Edits to a minibinder against a bacterial cupin domain-containing protein

The target is a bacterial cupin domain-containing protein.

Target sequence: MQDRVFKLQELAKFDAKVPQKVMVYQSDKTLGAMWCLEPGQEVFLHQHPNADDVWICLEGESGLYFAGEGKEVEISKGVAILAKAGQTHGMRNTGSDRFVFIGIAAPVPVETEKLE

Starting binder sequence: QRRIREFDEYEIDYYFKNEEFLRDFLKKYGLNYTKEEIKKLIIEDRDIAEKFAEFINEYKRRKRR

Structure prediction before any mutation:
């Protein structure tokens, strides 16, 4: 069951300087990637031209979601976010504790464009 | 505001599972690197990333035919 059942709390990794992205799985159709953020760490603003990306917030009291064009929304544990193909998305851990979310994206291969 | 093509291990591994794809990419651009070296360069080096993006686009065009 190692390739079918994933204990996310056991897979989580954190680093004081670099936000951690944990590869949970990749199938022929979808992928799952978990972001583990110390206070103040960010996931840069980006978009997937060919894929939807669903974020599910697993841990964290205070995050700030960047929808692009200056739009920001507060997020926390229990929130789900859909970024459709072409929709920009990013976030910052604005809390005093760790923030964790899992991204499920499809279809594979997921293409990424960073916005600068 | 610019959109910069970024790569990660997920997308690179998706393509590099095909050994012919990897070999043809290296040959086209005269690249003399191991698999692990070129994966790192695609993520870290803008010139290599642009070449990889171009090669993917050509590959996708051939598959449509």

All structures and effects are computed rather than measured, with each outcome drawn from a comparison of predicted interfaces.

The first mutant combines R3T, E11M and Y15L. In the starting binder, Arg3 rests against target Glu113, Glu11 lies against target Glu111 despite their like charges, and Tyr15 grazes target Pro109. Predicted binding is greatly reduced, and the starting design remains the running best. The mutant cannot be placed on the target with confidence, so there are no new contacts to interpret and no edit can be singled out.

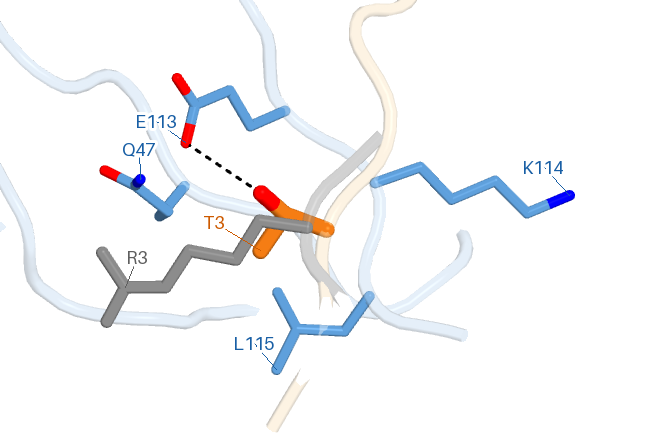
R3T near target Gln47, Glu113, Lys114 and Leu115, with the old side chain in gray, the new one in orange and target residues in blue. Only one of the repeated predictions is pictured each time, with dashes for its possible hydrogen bonds; the text goes by what most predictions agree on, which may be fewer bonds.

The second mutant carries I4V, E6I and K35R. Binder Ile4 forms a backbone hydrogen bond with target Lys114 and touches Glu116. Binder Glu6 pairs its backbone with target Thr112 and lies against Thr112 and Lys114, while Lys35 has no stable contact. The calculation favors this mutant, which becomes the running best with all three edits. Val4 keeps the same contacts, Arg35 stays off the target, and Ile6 adds packing against target Phe44. Binder Arg46 also gains a salt bridge to target Glu116. A hydrophobic side chain probably suits the Phe44 ring better than a carboxylate does, although E6I is not tested alone.

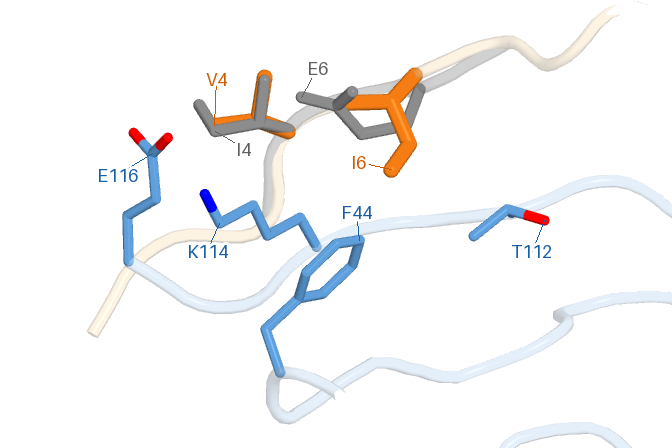
E6I and I4V with target Phe44, Thr112, Lys114 and Glu116.

Mutant 3 introduces R3I, Y10I and E11V. In the running best, Arg3 touches target Gln47 and Glu113, Tyr10 packs against target Met23 and hydrogen bonds through its backbone to Gln26, and Glu11 adjoins target Glu111. Predicted binding falls sharply, and the edits are dropped. Ile3 keeps only Glu113, Ile10 touches Met23 and Gln26 without the hydrogen bond, and Val11 merely brushes target Pro109 and Val110. Losing the hydrogen bond or the positive charge beside Glu113 may contribute.

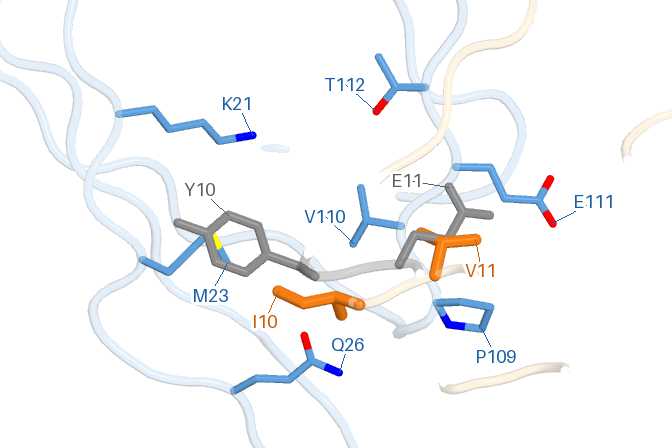
Y10I and E11V with target Met23, Gln26, Pro109, Val110 and Glu111.

Mutant 4 pairs I6S with Y10W, changing the binder residues that pack against target Phe44 and Met23, respectively. It is disfavored by the calculation and set aside. Ser6 keeps the backbone bond to Thr112 but no longer reaches Phe44. Trp10 lies against target Lys21, Met23 and Ala33 and lacks the bond to Gln26. Elsewhere, binder Tyr14 picks up target Val108, while binder Arg5 loses its salt bridge to target Glu111. The added packing apparently does not make up for these losses.

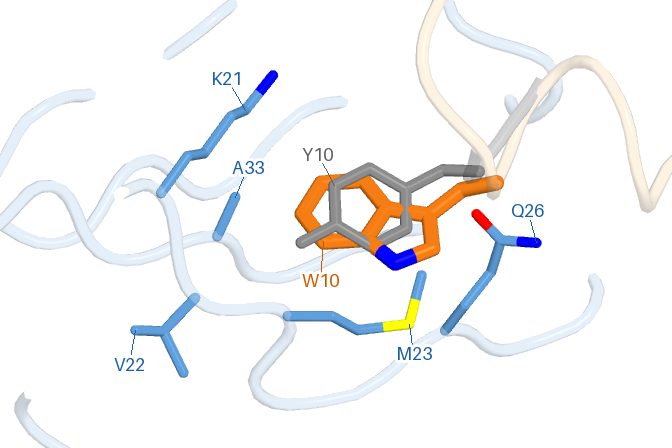
Y10W with target Lys21, Met23, Gln26 and Ala33.

In mutant 5, the edits are R2Y and E11D. Binder Arg2 holds target Glu116 by a backbone hydrogen bond and a salt bridge, and Glu11 touches target Glu111. Predicted binding is reduced, so the running best stands. Tyr2 retains only the backbone bond, and Asp11 leaves Glu111 and just grazes Val110. Aspartate preserves the charge but is a carbon shorter, so lost reach at position 11 is one possible cause, though the pair cannot be separated.

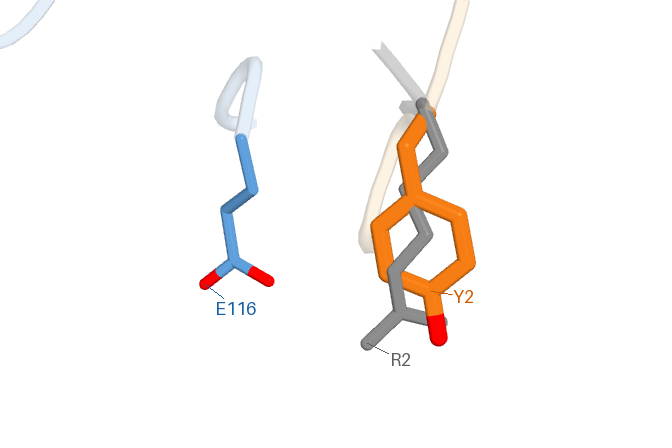
R2Y beside target Glu116.

Mutant 6 makes the edits I12V and D47E, at binder helix positions with no persistent target contact. Predicted binding is essentially unchanged, and neither edit is kept. The new residues also stay clear of the target, as might be expected of conservative changes outside the interface. A salt bridge appears between binder Arg3 and target Glu113 without an evident benefit.

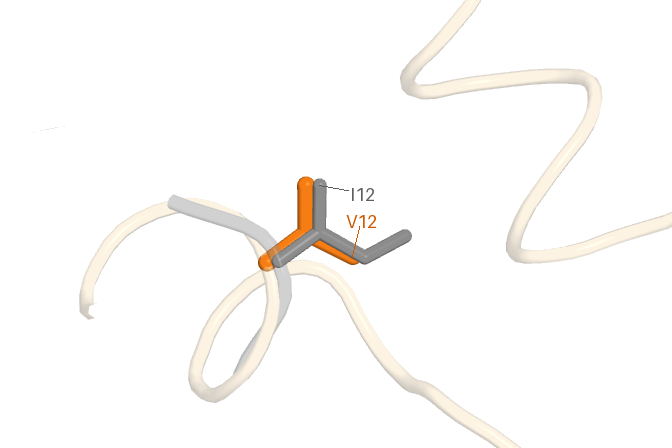
I12V, with no target residue close enough to be drawn.

R5N and I6Q make up mutant 7. Binder Arg5 packs against target Glu111 and forms a salt bridge with it, and Ile6 sits against target Phe44, Thr112 and Lys114. The calculation strongly disfavors the pair, which is discarded. No reliable binding arrangement emerges. Removing a complementary charge and a hydrophobic contact from adjacent positions may leave the binder's first strand poorly anchored.

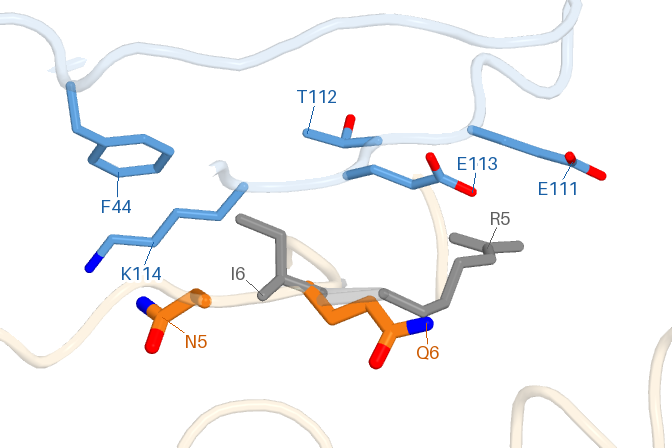
I6Q and R5N laid onto the running best's pose, near target Phe44, Glu111, Thr112 and Lys114.

Mutant 8 contains E11F and Y15I. Binder Glu11 sits close to the negative charge of target Glu111, and Tyr15 packs against target Pro109. The result is reduced predicted binding, and the running best is retained. Phe11 spreads over target Pro109, Val110 and Glu111, whereas Ile15 loses touch with the target. Relieving the apparent repulsion is therefore not enough in this combination. The lost ring contact with Pro109 may matter, or Glu11 may have a role that its contacts do not reveal.

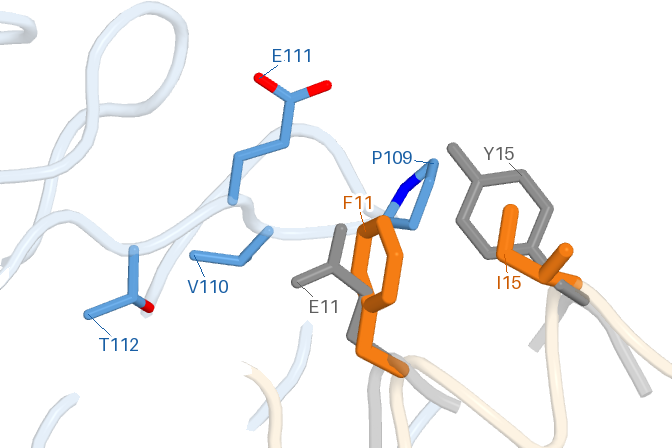
E11F and Y15I with target Pro109, Val110, Glu111 and Thr112.

Mutant 9 applies R5A and E11M to two binder residues that touch target Glu111, the arginine through a salt bridge. Predicted binding is much reduced, and both edits are rejected. Ala5 only skims target Thr112, and Met11 lies loosely near target Met23 and Gln26. Neither now engages Glu111. Together with mutant 7, this suggests that the long, positive side chain at position 5 helps to position the binder.

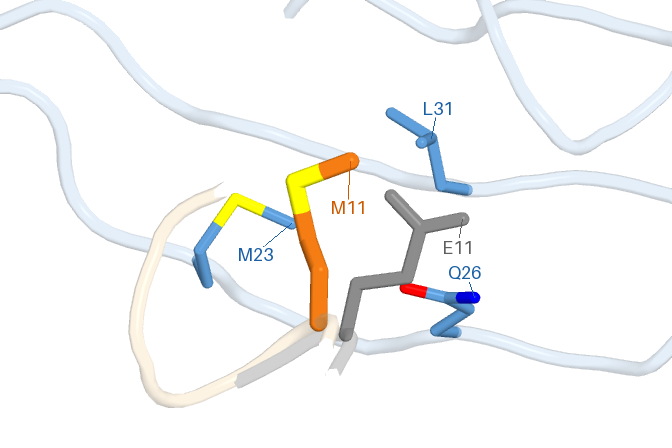
E11M with target Met23, Gln26 and Leu31, with the old binder laid onto the new pose.

Mutant 10 combines R2L and R5Y, replacing binder arginines that form salt bridges with target Glu116 and Glu111. It is heavily disfavored and is not carried forward. The binder adopts a different pose, in which Leu2 has no lasting contact and Tyr5 makes the backbone bond to target Thr112 previously made by Ile6. The strand appears to have slipped out of register, plausibly because it has lost charges that matched the target's acidic residues.

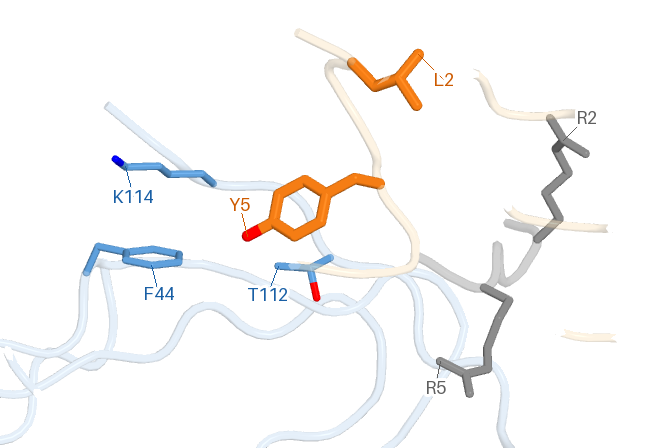
R5Y and R2L with target Phe44, Thr112 and Lys114, with the old binder laid onto the new pose.

The edits in mutant 11 are Q1G and R46Q. Binder Gln1 lies against target Leu115, and Arg46 forms a salt bridge with target Glu116. Predicted binding shows no appreciable change, and the running best stays. Gly1 makes only a glancing contact with Glu116, and Gln46 makes no steady one. Both original contacts thus seem dispensable, including the salt bridge that appeared in mutant 2.

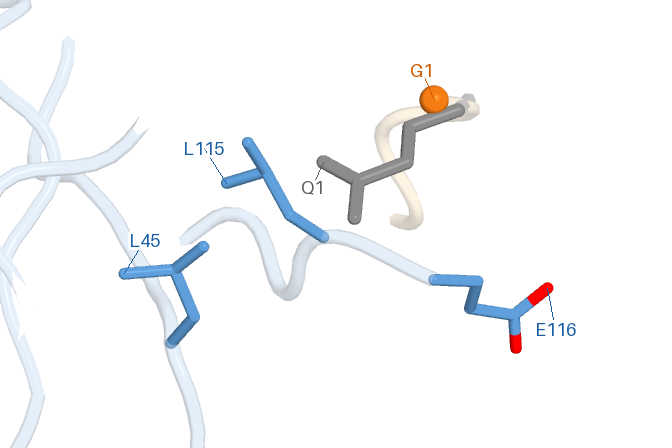
Q1G near target Leu45, Leu115 and Glu116.

Mutant 12 carries R2P and R3K. Binder Arg2 has its backbone bond and salt bridge to target Glu116, and Arg3 touches target Gln47 and Glu113. The calculation rates this mutant about level with the running best, which it does not replace. Pro2 preserves the backbone bond, and Lys3 moves against target Leu115. The position 2 salt bridge therefore looks unnecessary and is unlikely by itself to explain mutants 5 and 10. Lysine may be tolerated at position 3 because it remains long and positive.

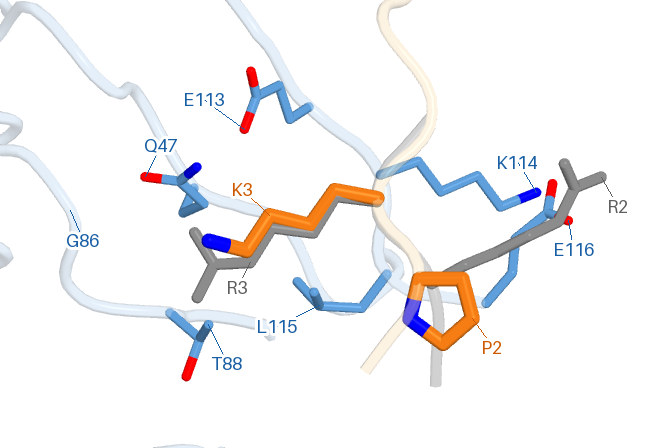
R3K and R2P with target Gln47, Glu113, Leu115 and Glu116.

Mutant 13 introduces Y10G and I56V. Binder Tyr10 packs against target Met23 and bonds through its backbone to Gln26, while Ile56 has no regular contact with the target. Predicted binding is improved, and this mutant becomes the running best with both edits. Gly10 gives up Met23 but keeps the Gln26 bond, and Val56 remains off the interface. Binder Tyr14 gains target Val108, while the Tyr15 contact with Pro109 and the Arg46 salt bridge disappear. Glycine may let the helix settle more comfortably while preserving the bond that isoleucine and tryptophan lacked. The contacts do not fully explain the gain, however, and I56V may share in it.

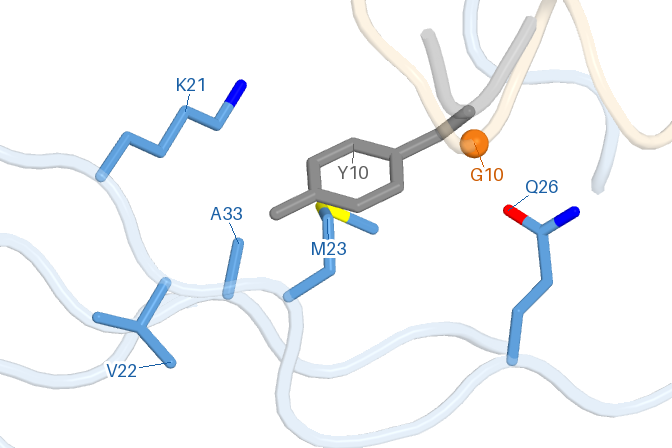
Y10G with target Lys21, Met23, Gln26 and Ala33.

Mutant 14 pairs D8E with I12V. Binder Asp8 forms a salt bridge with target Lys21, and Ile12 lies outside the interface. Predicted binding stays about the same, so the edits are not adopted. Glu8 maintains the salt bridge, and Val12 makes no stable contact. The flexible lysine can probably accommodate either length of acidic side chain.

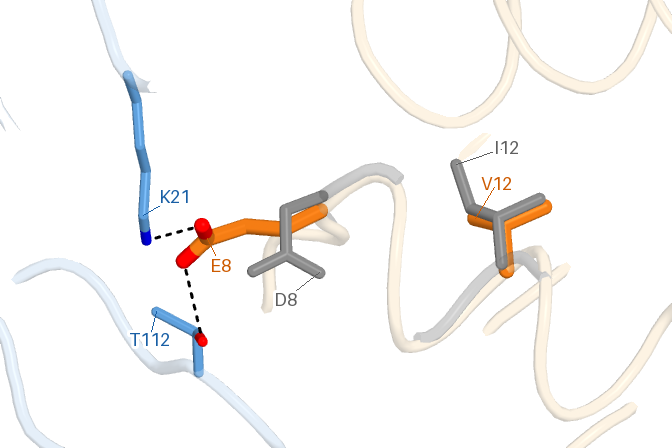
D8E and I12V, with target Lys21 and Thr112.

Mutant 15 consists of Q1G, I12V and I42V. Of the original binder residues, only Gln1 consistently touches the target, at Leu115. The calculation shows no clear preference, and the running best is kept. Gly1 brushes target Glu116, both valines stay off the target, and binder Tyr15 regains target Pro109. These positions seem to contribute little to the interface.

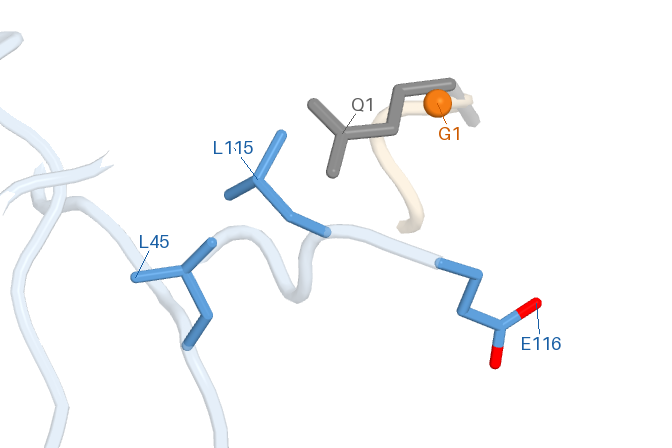
Q1G with target Leu45, Leu115 and Glu116.

Mutant 16 repeats Q1G and R46Q on the present running best, where Gln1 still touches target Leu115 but Arg46 has no steady partner. Predicted binding is again effectively unchanged, and the edits are left out. Gly1 grazes target Glu116, Gln46 stays away, and binder Tyr15 returns to target Pro109. That Tyr15 contact comes and goes with little effect, which weakens it as an explanation for mutant 8.

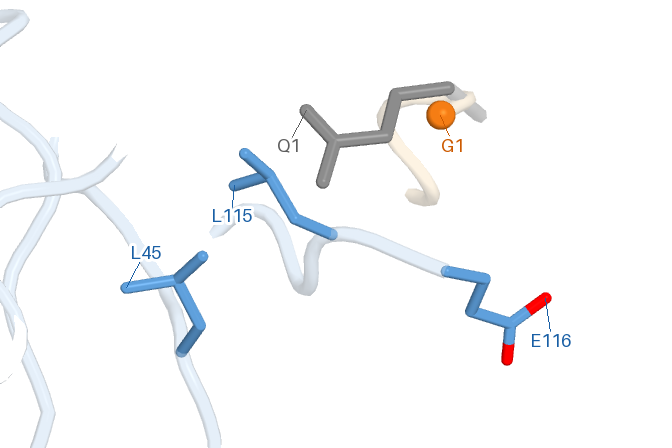
Q1G alongside target Leu45, Leu115 and Glu116.

Mutant 17 combines Q1Y, R3S and I6H. Binder Gln1 touches target Leu115, Arg3 now forms a salt bridge with target Glu113, and Ile6 packs against target Phe44, Thr112 and Lys114. A large reduction in predicted binding follows, and the running best holds. Tyr1 and Ser3 make only faint contacts, and the salt bridge is gone. His6 keeps Phe44 and Thr112 but loses Lys114, while binder Tyr15 recovers target Pro109. Since position 1 tolerates glycine, the lost charge at position 3 and the more polar residue at position 6 are the likelier causes.

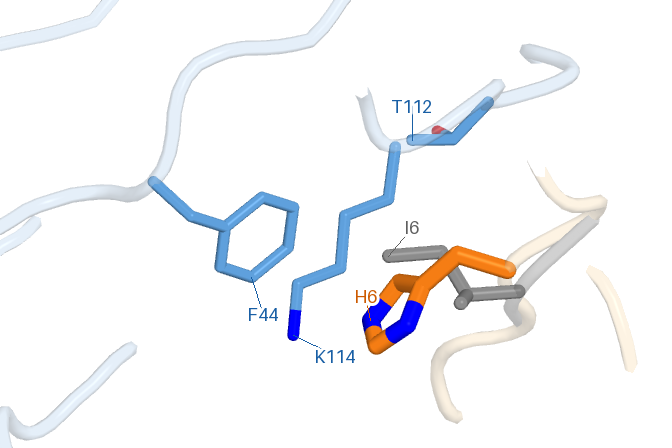
I6H with target Phe44, Thr112 and Lys114.

The best design overall is mutant 13, which carries I4V, E6I, Y10G, K35R and I56V. Its modelled interface is confident, and its predicted binding is improved over the start.

Final binder sequence: QRRVRIFDEGEIDYYFKNEEFLRDFLKKYGLNYTREEIKKLIIEDRDIAEKFAEFVNEYKRRKRR

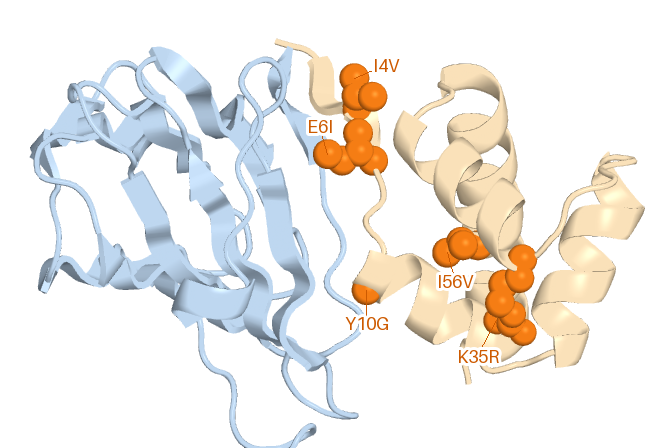
The whole final complex, with the target in pale blue, the binder in pale orange and the side chains that differ from the start as orange spheres.

The predictions favor a binder that runs alongside the target's C-terminal strand, with backbone hydrogen bonds from binder positions 2, 4 and 6 to target Glu116, Lys114 and Thr112. They favor long, positive side chains between these, with arginine or lysine at position 3 and arginine at position 5, near target Glu113 and Glu111. Binder Lys60 supplies a salt bridge to Glu111 but is untested. At position 6, hydrophobic isoleucine against target Phe44 is preferred.

Beyond the strand, the favored design has an acidic residue at position 8 for target Lys21, glycine at position 10 with its backbone bonded to target Gln26, and Tyr14, also untested, against target Val108 and Pro109. The side chains at binder positions 1, 2, 12 and 46 appear to matter less.

The calculations argue against uncharged residues at positions 3 and 5, polar residues at position 6, and replacements at position 10 that lose the Gln26 bond. Every mutant that replaces binder Glu11 is also disfavored, despite the like charge of target Glu111 nearby. Because each mutant carries several edits, these preferences are inferences from recurring patterns.